User: The target is a carrier domain-containing protein from Actinomycetes, possibly a single domain of it: MYEVLKDILVSELQVREEDVLPTATREEVGLDSLAVLELATALHERLGIEVQDYELLDAGTLADVARLIAERQPGG

The starting binder is an antibody Fv: VH: DVQLQESGPSLVKPSQTLSLTCSVTGDSISSGVWSWIRKFPGNRLEYMGYVNPWGGTGYNPSLKSRISITRDTSKNQYYLDLNSVTTEDTATYYCANNALVYWGQGTLVTVSA VL: DIVLTQSPATLSVTPGNSVSLSCRASQSVHIILHWYQQKSHESPRLLIKARNRLMSGIPSRFSGSGSGTDFTLSINSVETEDFGMYFCQQSLGGRYTFGGGTKLEIK

Predicted complex (target, then binder):
Amino acid sequence: MYEVLKDILVSELQVREEDVLPTATREEVGLDSLAVLELATALHERLGIEVQDYELLDAGTLADVARLIAERQPGG
Amino acid sequence: DVQLQESGPSLVKPSQTLSLTCSVTGDSISSGVWSWIRKFPGNRLEYMGYVNPWGGTGYNPSLKSRISITRDTSKNQYYLDLNSVTTEDTATYYCANNALVYWGQGTLVTVSA
Amino acid sequence: DIVLTQSPATLSVTPGNSVSLSCRASQSVHIILHWYQQKSHESPRLLIKARNRLMSGIPSRFSGSGSGTDFTLSINSVETEDFGMYFCQQSLGGRYTFGGGTKLEIK
């Protein structure tokens, strides 16, 4: 799931690939409240994964975000 | 090129289950997210829900437990089942990818006694 | 749910004139607002994604603008093939809703 998250961040949200690290925080990659809404939208559109913006805002690191997304996969 | 085509009955009686098939050609459905949309008389569009690559679904709350979207990757088809229909379910039903870029032609389903 | 209100409901225009179609959201959708055209007996066609991104194959006389709650689809110098229904759609957070549509018809 982390690699899928990385691809979305780089390709959809224009985050620099070198800045996407599992230990990076949302602030370190520029995921403000609007960018988080865009991420939630991309997760639904491209993967059919439902995550609320407030849940993404509560995650500490990108590894935490990837774990949240993985928990929302059916069968996953 | 990706193409979608709806098929199923054009007339359904109240209280029955409306069942439609979307046949997809030009790409495999196995990795995509696939959805159903309907258009009521009077041009109101309603997003109904999706099925994702893991078989998971998300449904419009207005349809609650009446809706089921499933898929069969061996036939490259996905399906809509809408239970307990009333005349208010009369609409043109479209299948589409979840980005709403590729749409079927739509099929009119009339719910009438 | 986010309600999208389109106005006017019907817009009569002589080919060659320019028009603007309005879509207003009940709460902010940022820029995540899309425009579709639907002609009689056809499926919807995506014209503009994310407020102002013109889809491939769509004539440049179509353009979109706005953000937040107020959005506009503009058609510069309407051609006869442009007549039909126009819908806005928002996809913020995956809870898709559509506007009620504007019918563009010949005057």
């Amino acid at each position: 799931m982390y690699e899928v998250l990385k691809d979305i961040l780089v390709s959809e949200l224009q985050v620099r690939e070198e800045d996407v690290l599992p230990t990076a925080t949302r602030e370190e990659v520029g995921l403000d409240s609007l960018a988080v809404l865009e991420l939630a939208t991309a997760l639904h559109e491209r993967l059919g994964i439902e995550v609320q913006d407030y849940e993404l805002l509560d995650a500490g690191t990108l590894a935490d975000v990837a774990r949240l997304i993985a928990e929302r996969q059916p069968g996953g | 090129d990706v193409q979608l085509q709806e098929s199923g009955p054009s007339l359904v009686k109240p209280s029955q289950t409306l069942s439609l098939t979307c046949s997809v050609t030009g790409d495999s459905i196995s990795s995509g997210v696939w959805s159903w949309i309907r258009k009521f008389p009077g041009n109101r569009l309603e997003y109904m829900g999706y099925v994702n690559p893991w078989g998971g679904t998300g449904y419009n709350p207005s349809l609650k437990s009446r809706i089921s979207i499933t898929r069969d990757t061996s036939k490259n088809q996905y399906y809509l089942d809408l239970n307990s229909v009333t005349t208010e379910d009369t609409a043109t039903y479209y299948c589409a990818n979840n980005a709403l870029v590729y749409w079927g032609q739509g099929t009119l389903v009339t719910v009438s006694a | 749910d986010i309600v999208l209100t389109q106005s006017p409901a019907t817009l009569s225009v002589t080919p060659g004139n320019s028009v603007s179609l309005s879509c207003r959201a009940s709460q902010s959708v940022h820029i995540i607002l899309h425009w579709y055209q639907q002609k009689s007996h056809e499926s919807p066609r995506l014209l503009i994604k994310a407020r102002n991104r013109l889809m491939s194959g769509i004539p440049s006389r179509f353009s979109g603008s706005g953000s937040g709650t107020d959005f506009t689809l503009s058609i510069n110098s309407v051609e006869t093939e442009d007549f039909g229904m126009y819908f806005c759609q928002q996809s913020l957070g995956g809870r898709y809703t559509f506007g009620g549509g504007t019918k563009l018809e010949i005057k």

Where does it sit?

Reply: With each chain numbered sequentially, it covers a helical stretch of the target from L34 to L47 and the loop that follows. The light chain lies along target L34, L37, E38, T41 and H44, and light-chain K49 forms a salt bridge with target E45. The heavy chain surrounds the helix end, hydrogen-bonding to the backbone of target H44 and G48. All structures and effects here come from computed models of the interface, not from measurement.

User: Does the first trial, heavy-chain N52Y/light-chain L92P, favour or disfavour binding?

Reply: It strongly disfavours predicted binding. In the parent, meaning the best design so far, heavy-chain N52 in CDR-H2 hydrogen-bonds to the backbone of target G48, and light-chain L92 in CDR-L3 rests against target L37. The variant has no reliable placement. Tyrosine may be too bulky to keep that bond, or proline may distort CDR-L3. The parent stays.

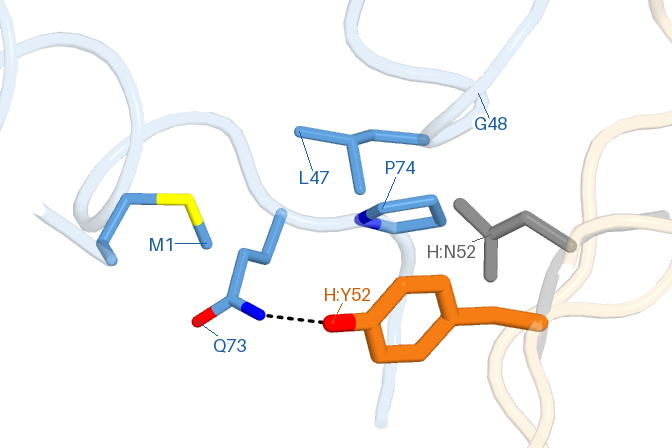
Heavy-chain N52Y is shown near target L47, G48 and P74, with the old side chain gray, the new one orange and target residues blue. These views use one predicted model apiece and draw its polar contacts as dashes; the text goes by what most predictions agree on, which may be fewer bonds.

User: Which way does binding move with light-chain G93M/R95Q?

Reply: Upward, in the prediction, and this becomes the parent. Light-chain M93 keeps the glycine's backbone hydrogen bond to target T41 and adds packing against target L37 and D53. Neither arginine nor glutamine at light-chain 95 makes a lasting contact. A flexible, nonpolar side chain covering more surface is the likelier explanation, though the substitutions are not tested separately.

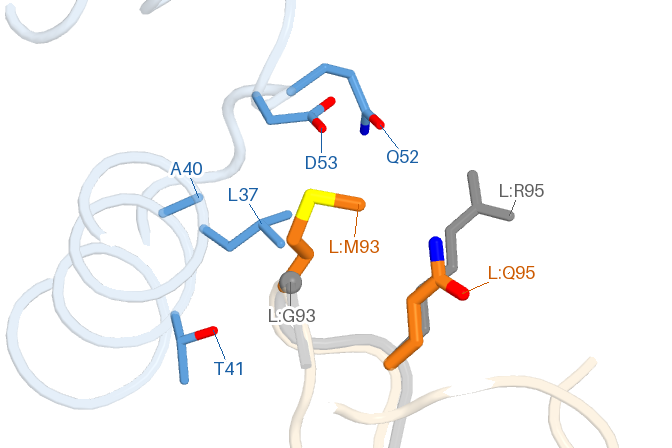
Light-chain G93M/R95Q is shown with target L37, T41 and D53.

User: Is binding preserved, improved or reduced after heavy-chain N52P/light-chain L92K?

Reply: It is predicted to be sharply reduced, so neither is kept. The parent's contacts with target G48 and L37 are again at stake, and no dependable pose emerges. Proline cannot donate the asparagine's hydrogen bond, and lysine brings charge beside a target leucine. Either could be responsible.

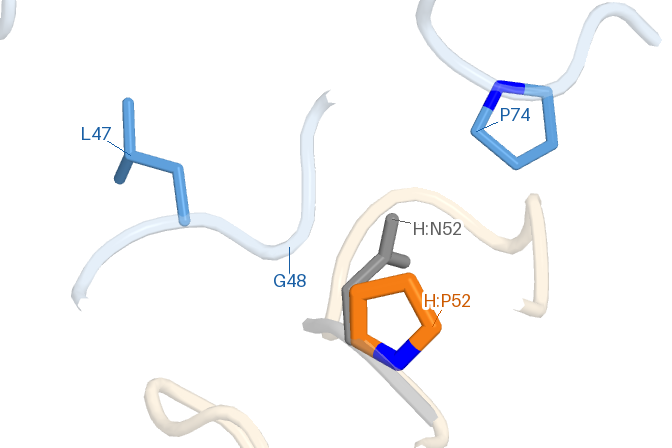
Heavy-chain N52P is overlaid on the parent's pose beside target L47, G48 and P74.

User: Does heavy-chain Y50L/light-chain I31H help or hinder binding?

Reply: It helps modelled binding, and both carry forward. Heavy-chain L50 still packs against target H44 and G48, but gives up the tyrosine's hydrogen bonds to target G48 and E50. Heavy-chain W54 also loses contact with target I49. In CDR-L1, light-chain I31 only grazes target E38, whereas histidine packs against it and forms a hydrogen bond. A polar partner for that carboxylate may outweigh the losses, although the leucine could contribute too.

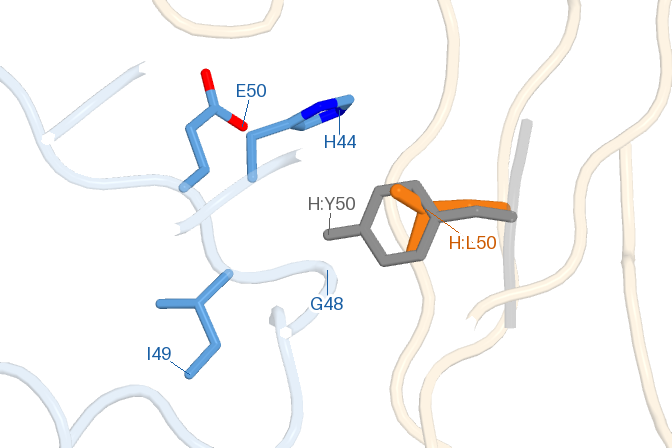
Heavy-chain Y50L is shown with target H44, G48 and E50.

User: Where does heavy-chain N98D/light-chain K49R take binding?

Reply: Far downward, by prediction, and the parent stands. Heavy-chain N98 in CDR-H3 hydrogen-bonds to both the backbone and side chain of target H44, while light-chain K49, a framework residue, pairs with target E45. The variant cannot be placed with confidence. Both changes look conservative, but aspartate lacks the amide's donor and adds negative charge near target E45, and arginine may fit the salt bridge differently.

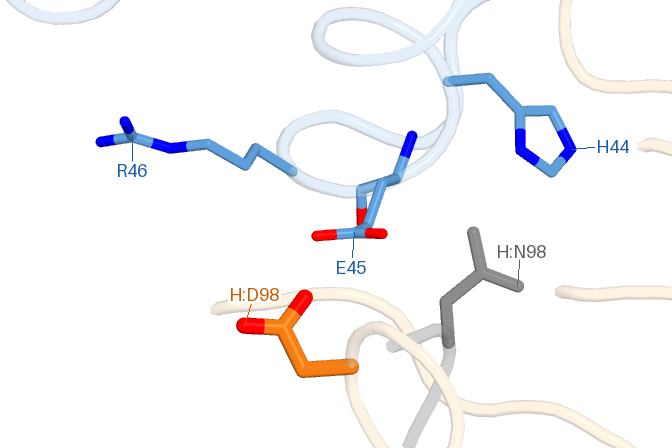
Heavy-chain N98D is overlaid on the parent's pose near target H44, E45 and R46.

User: How does binding fare with heavy-chain G58W/light-chain K49G?

Reply: It is expected to be greatly reduced, so the pair is dropped. Heavy-chain G58 only brushes target G75, and tryptophan may not fit there. Glycine at light-chain 49 removes the charge that pairs with target E45. Without a trustworthy pose, both explanations remain inferences.

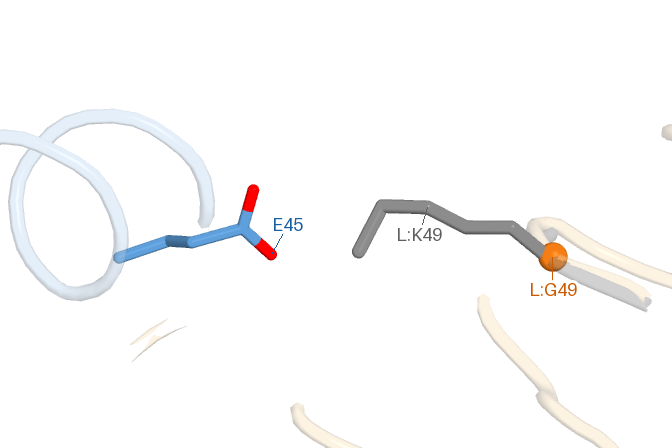
Light-chain K49G is overlaid on the parent's pose opposite target E45.

User: Does light-chain I32L/Q95N favour or disfavour binding?

Reply: It does neither appreciably in the prediction, and the parent is retained. Leucine at light-chain 32 packs against target T41 just as isoleucine does, consistent with their similar size and chemistry. Light-chain 95 loses a faint touch on target E50. Heavy-chain W54 picks up target I49 and P74, with no evident net benefit.

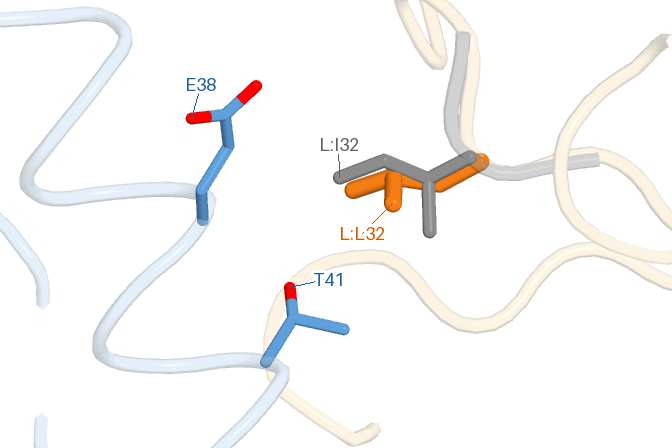
Light-chain I32L is shown with target E38 and T41.

User: In which direction does heavy-chain L50F/N52R move binding?

Reply: Steeply downward, as modelled, so both are discarded. In the parent, heavy-chain L50 lies against target H44 and G48, and heavy-chain N52 bonds to the target G48 backbone while touching target P74. The variant finds no convincing pose. Two larger side chains may crowd this closely fitted turn.

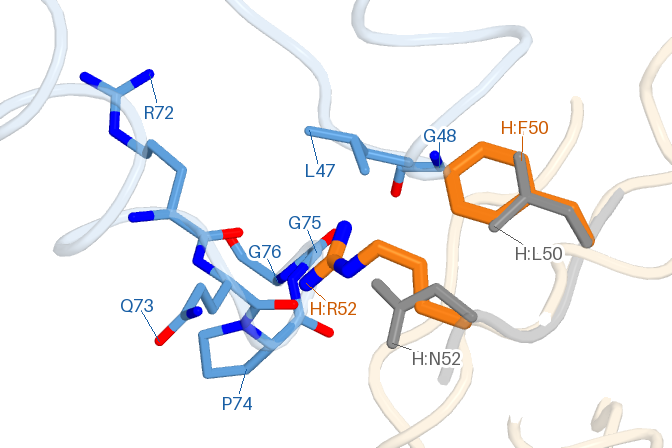
Heavy-chain L50F/N52R is overlaid on the parent's pose near target L47, G48, Q73 and P74.

User: Is binding preserved, improved or reduced with heavy-chain V33P/P53L?

Reply: Predicted binding is improved, making this the new parent. In CDR-H1, heavy-chain P33 keeps the valine's contacts with target L47 and G48 and adds target R46. Heavy-chain L53 packs against target L47, which the old proline scarcely reaches, and heavy-chain W54 regains target I49. Together they plausibly give the helix end a snugger nonpolar cover.

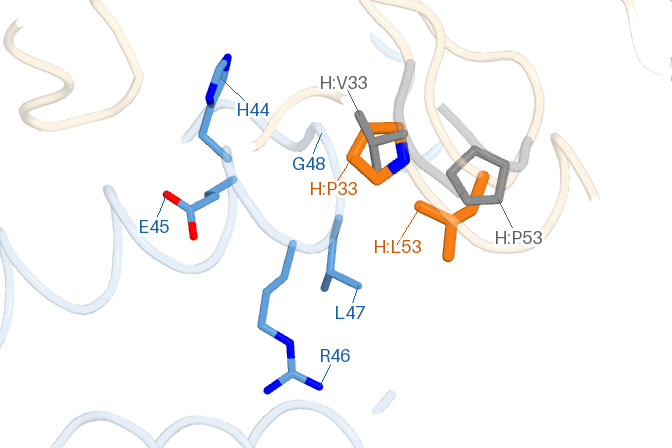
Heavy-chain V33P/P53L is shown with target R46, L47 and G48.

User: Is heavy-chain G56W/G58Y favourable or unfavourable for binding?

Reply: It is predicted to be very unfavourable and is not kept. Heavy-chain G56 skims target Q73, P74 and G75, and heavy-chain G58 has no stable contact. The tryptophan now packs against target P74 and the tyrosine against target E50, so the contacts do not explain the loss. CDR-H2 may need glycine's backbone freedom.

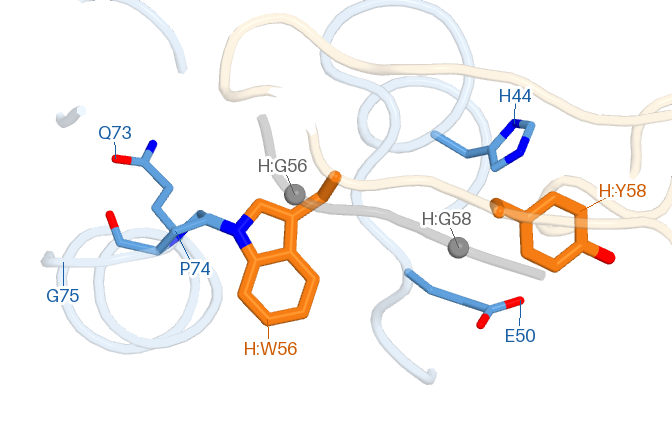
Heavy-chain G56W/G58Y is shown with target E50, Q73, P74 and G75.

User: Which way does binding go with light-chain M93V/G94Y?

Reply: Computed binding falls a long way, leaving the parent in place. Light-chain M93 reaches target L37, A40 and D53 and bonds through its backbone to target T41, while light-chain G94 lightly touches target T41 and H44. The variant's placement is uncertain. Valine probably lacks methionine's reach, and tyrosine may collide with the helix.

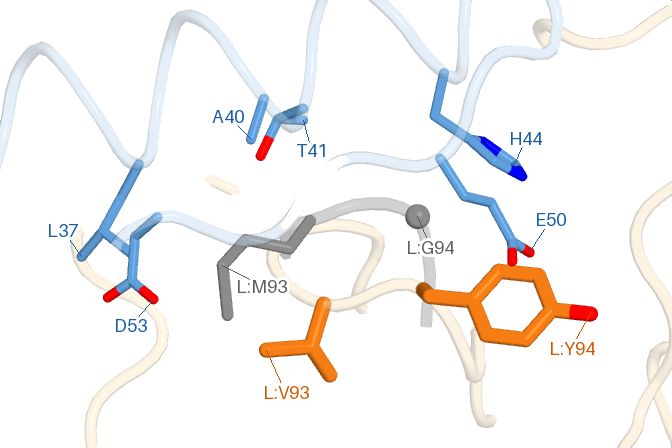
Light-chain M93V/G94Y is overlaid on the parent's pose near target L37, T41, H44 and D53.

User: What happens to binding after heavy-chain L50Y/Y59H?

Reply: It is much reduced in the prediction, so the parent stays. The pose shifts, and heavy-chain Y50 makes no steady contact in place of the leucine's packing against target H44 and G48. Heavy-chain 59 has no lasting contact before or after. Tyrosine at heavy-chain 50 fits the starting design, so the cause may be its changed surroundings or an indirect effect of heavy-chain Y59H.

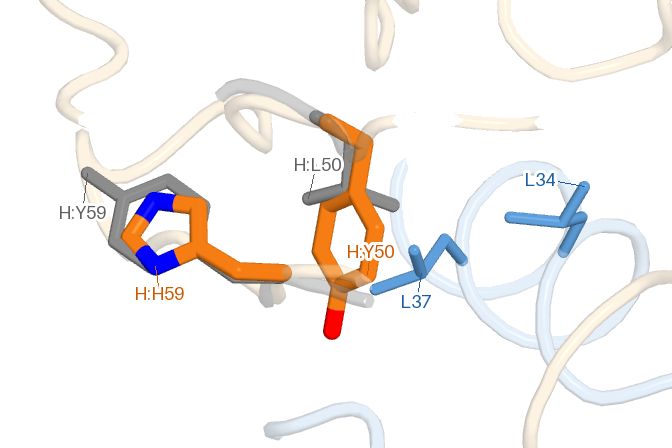
Heavy-chain L50Y/Y59H is shown with target L34 and L37, with the parent laid onto the new pose.

User: Does heavy-chain W54D/light-chain G94H favour or disfavour binding?

Reply: It heavily disfavours modelled binding and is set aside. Heavy-chain W54 spreads across target M1, L47, I49 and Q73, a largely nonpolar patch that a small, charged aspartate should suit poorly. Histidine at light-chain 94 also adds bulk close to target T41 and H44. There is no reliable pose to distinguish these effects.

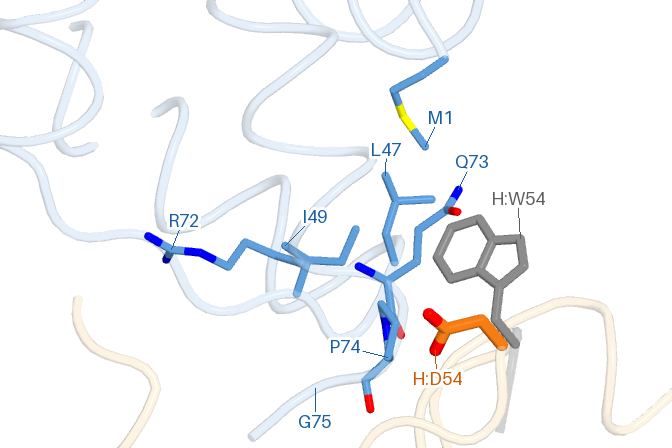
Heavy-chain W54D is overlaid on the parent's pose among target M1, L47, I49 and Q73.

User: Where does binding move with heavy-chain N98Q/light-chain G94Q?

Reply: Sharply downward, by prediction, and neither carries forward. The variant has no well-defined pose. Glutamine keeps the amide of heavy-chain N98, but its extra length may misalign the hydrogen bonds to target H44. Light-chain 94 again gains a side chain beside the helix, which could also account for the result.

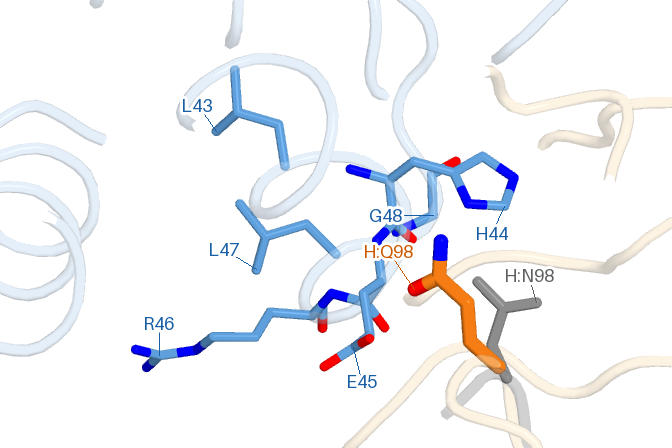
Heavy-chain N98Q is overlaid on the parent's pose near target H44 and E45.

User: Is binding preserved, improved or reduced following heavy-chain P33Y/Y59F?

Reply: Expected binding is severely reduced, so the parent remains. Heavy-chain P33 fits against target R46, L47 and G48, whereas heavy-chain Y59 makes no steady contact. Crowding by the new tyrosine is the simpler guess, but the variant cannot be positioned reliably and both trials changing heavy-chain 59 fare badly.

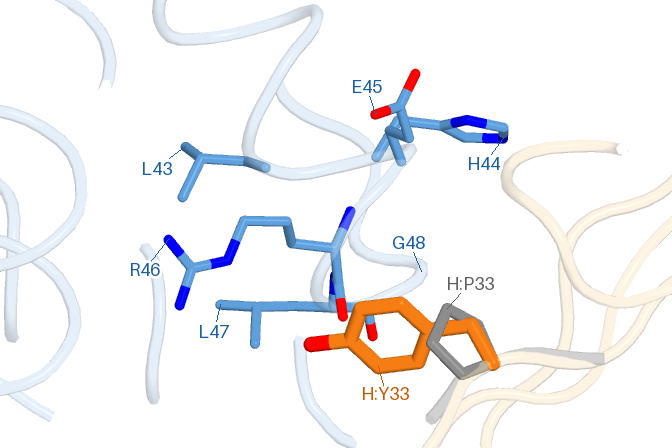
Heavy-chain P33Y is overlaid on the parent's pose beside target R46, L47 and G48.

User: Does light-chain H31N/Y96H work for or against binding?

Reply: Strongly against it, as computed, and it is not adopted. Light-chain N31 loses the histidine's hydrogen bond and packing with target E38. Light-chain H96 only grazes target H44, where tyrosine packs. Heavy-chain W54 loses target I49, though light-chain I32 gains target E38. Both smaller side chains seem to fall short of their partners.

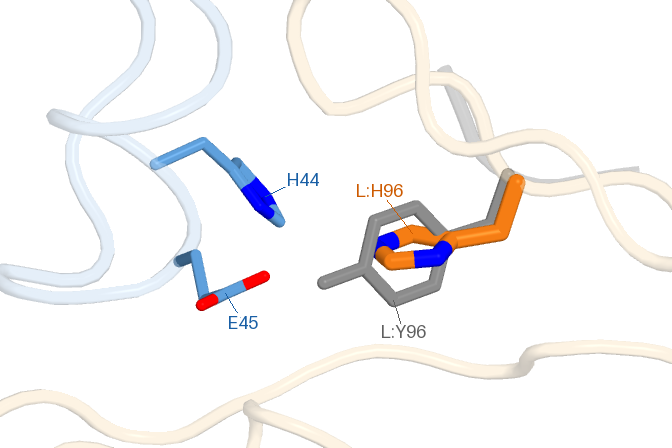
Light-chain Y96H is shown with target H44 and E45.

User: Which design is best overall?

Reply: The one carrying heavy-chain V33P/Y50L/P53L and light-chain I31H/G93M/R95Q. It is predicted to bind far better than the start, with a confidently modelled interface.

Its sequence is: VH: DVQLQESGPSLVKPSQTLSLTCSVTGDSISSGPWSWIRKFPGNRLEYMGLVNLWGGTGYNPSLKSRISITRDTSKNQYYLDLNSVTTEDTATYYCANNALVYWGQGTLVTVSA VL: DIVLTQSPATLSVTPGNSVSLSCRASQSVHHILHWYQQKSHESPRLLIKARNRLMSGIPSRFSGSGSGTDFTLSINSVETEDFGMYFCQQSLMGQYTFGGGTKLEIK

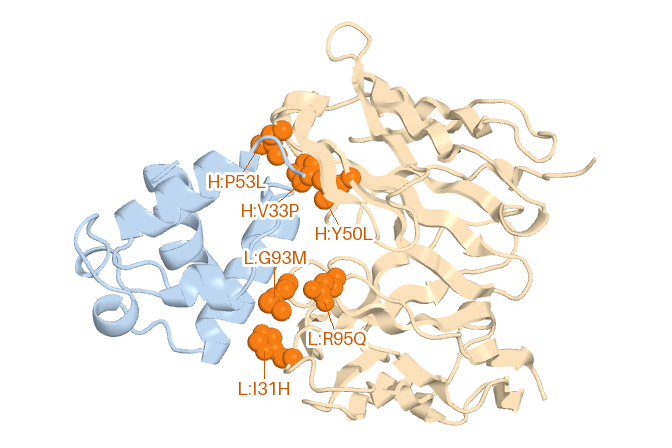
The final complex is shown with the target pale blue, the binder pale orange and side chains that differ from the start as orange spheres.

User: What does this target want from a binder?

Reply: The predictions favour close nonpolar cover around target L47 and G48, from compact heavy-chain P33, aliphatic L50 and L53, and aromatic W54. They also favour short amides at heavy-chain 52 and 98, the first bonding to the backbone of target G48 and Q73, the second to target H44.

Along the helix, the preferred light chain offers a hydrogen-bonding H31 to target E38, a positive K49 to target E45 and an aromatic Y96 to target H44. A long, flexible light-chain M93 covers target L37, A40 and D53, and either isoleucine or leucine at light-chain 32 suits target T41.

Because the substitutions come in pairs, these individual preferences are inferred. The predictions argue against replacing the two asparagines, even conservatively, putting charge at heavy-chain 54, or adding bulk at heavy-chain P33, G56 and G58 or light-chain G94.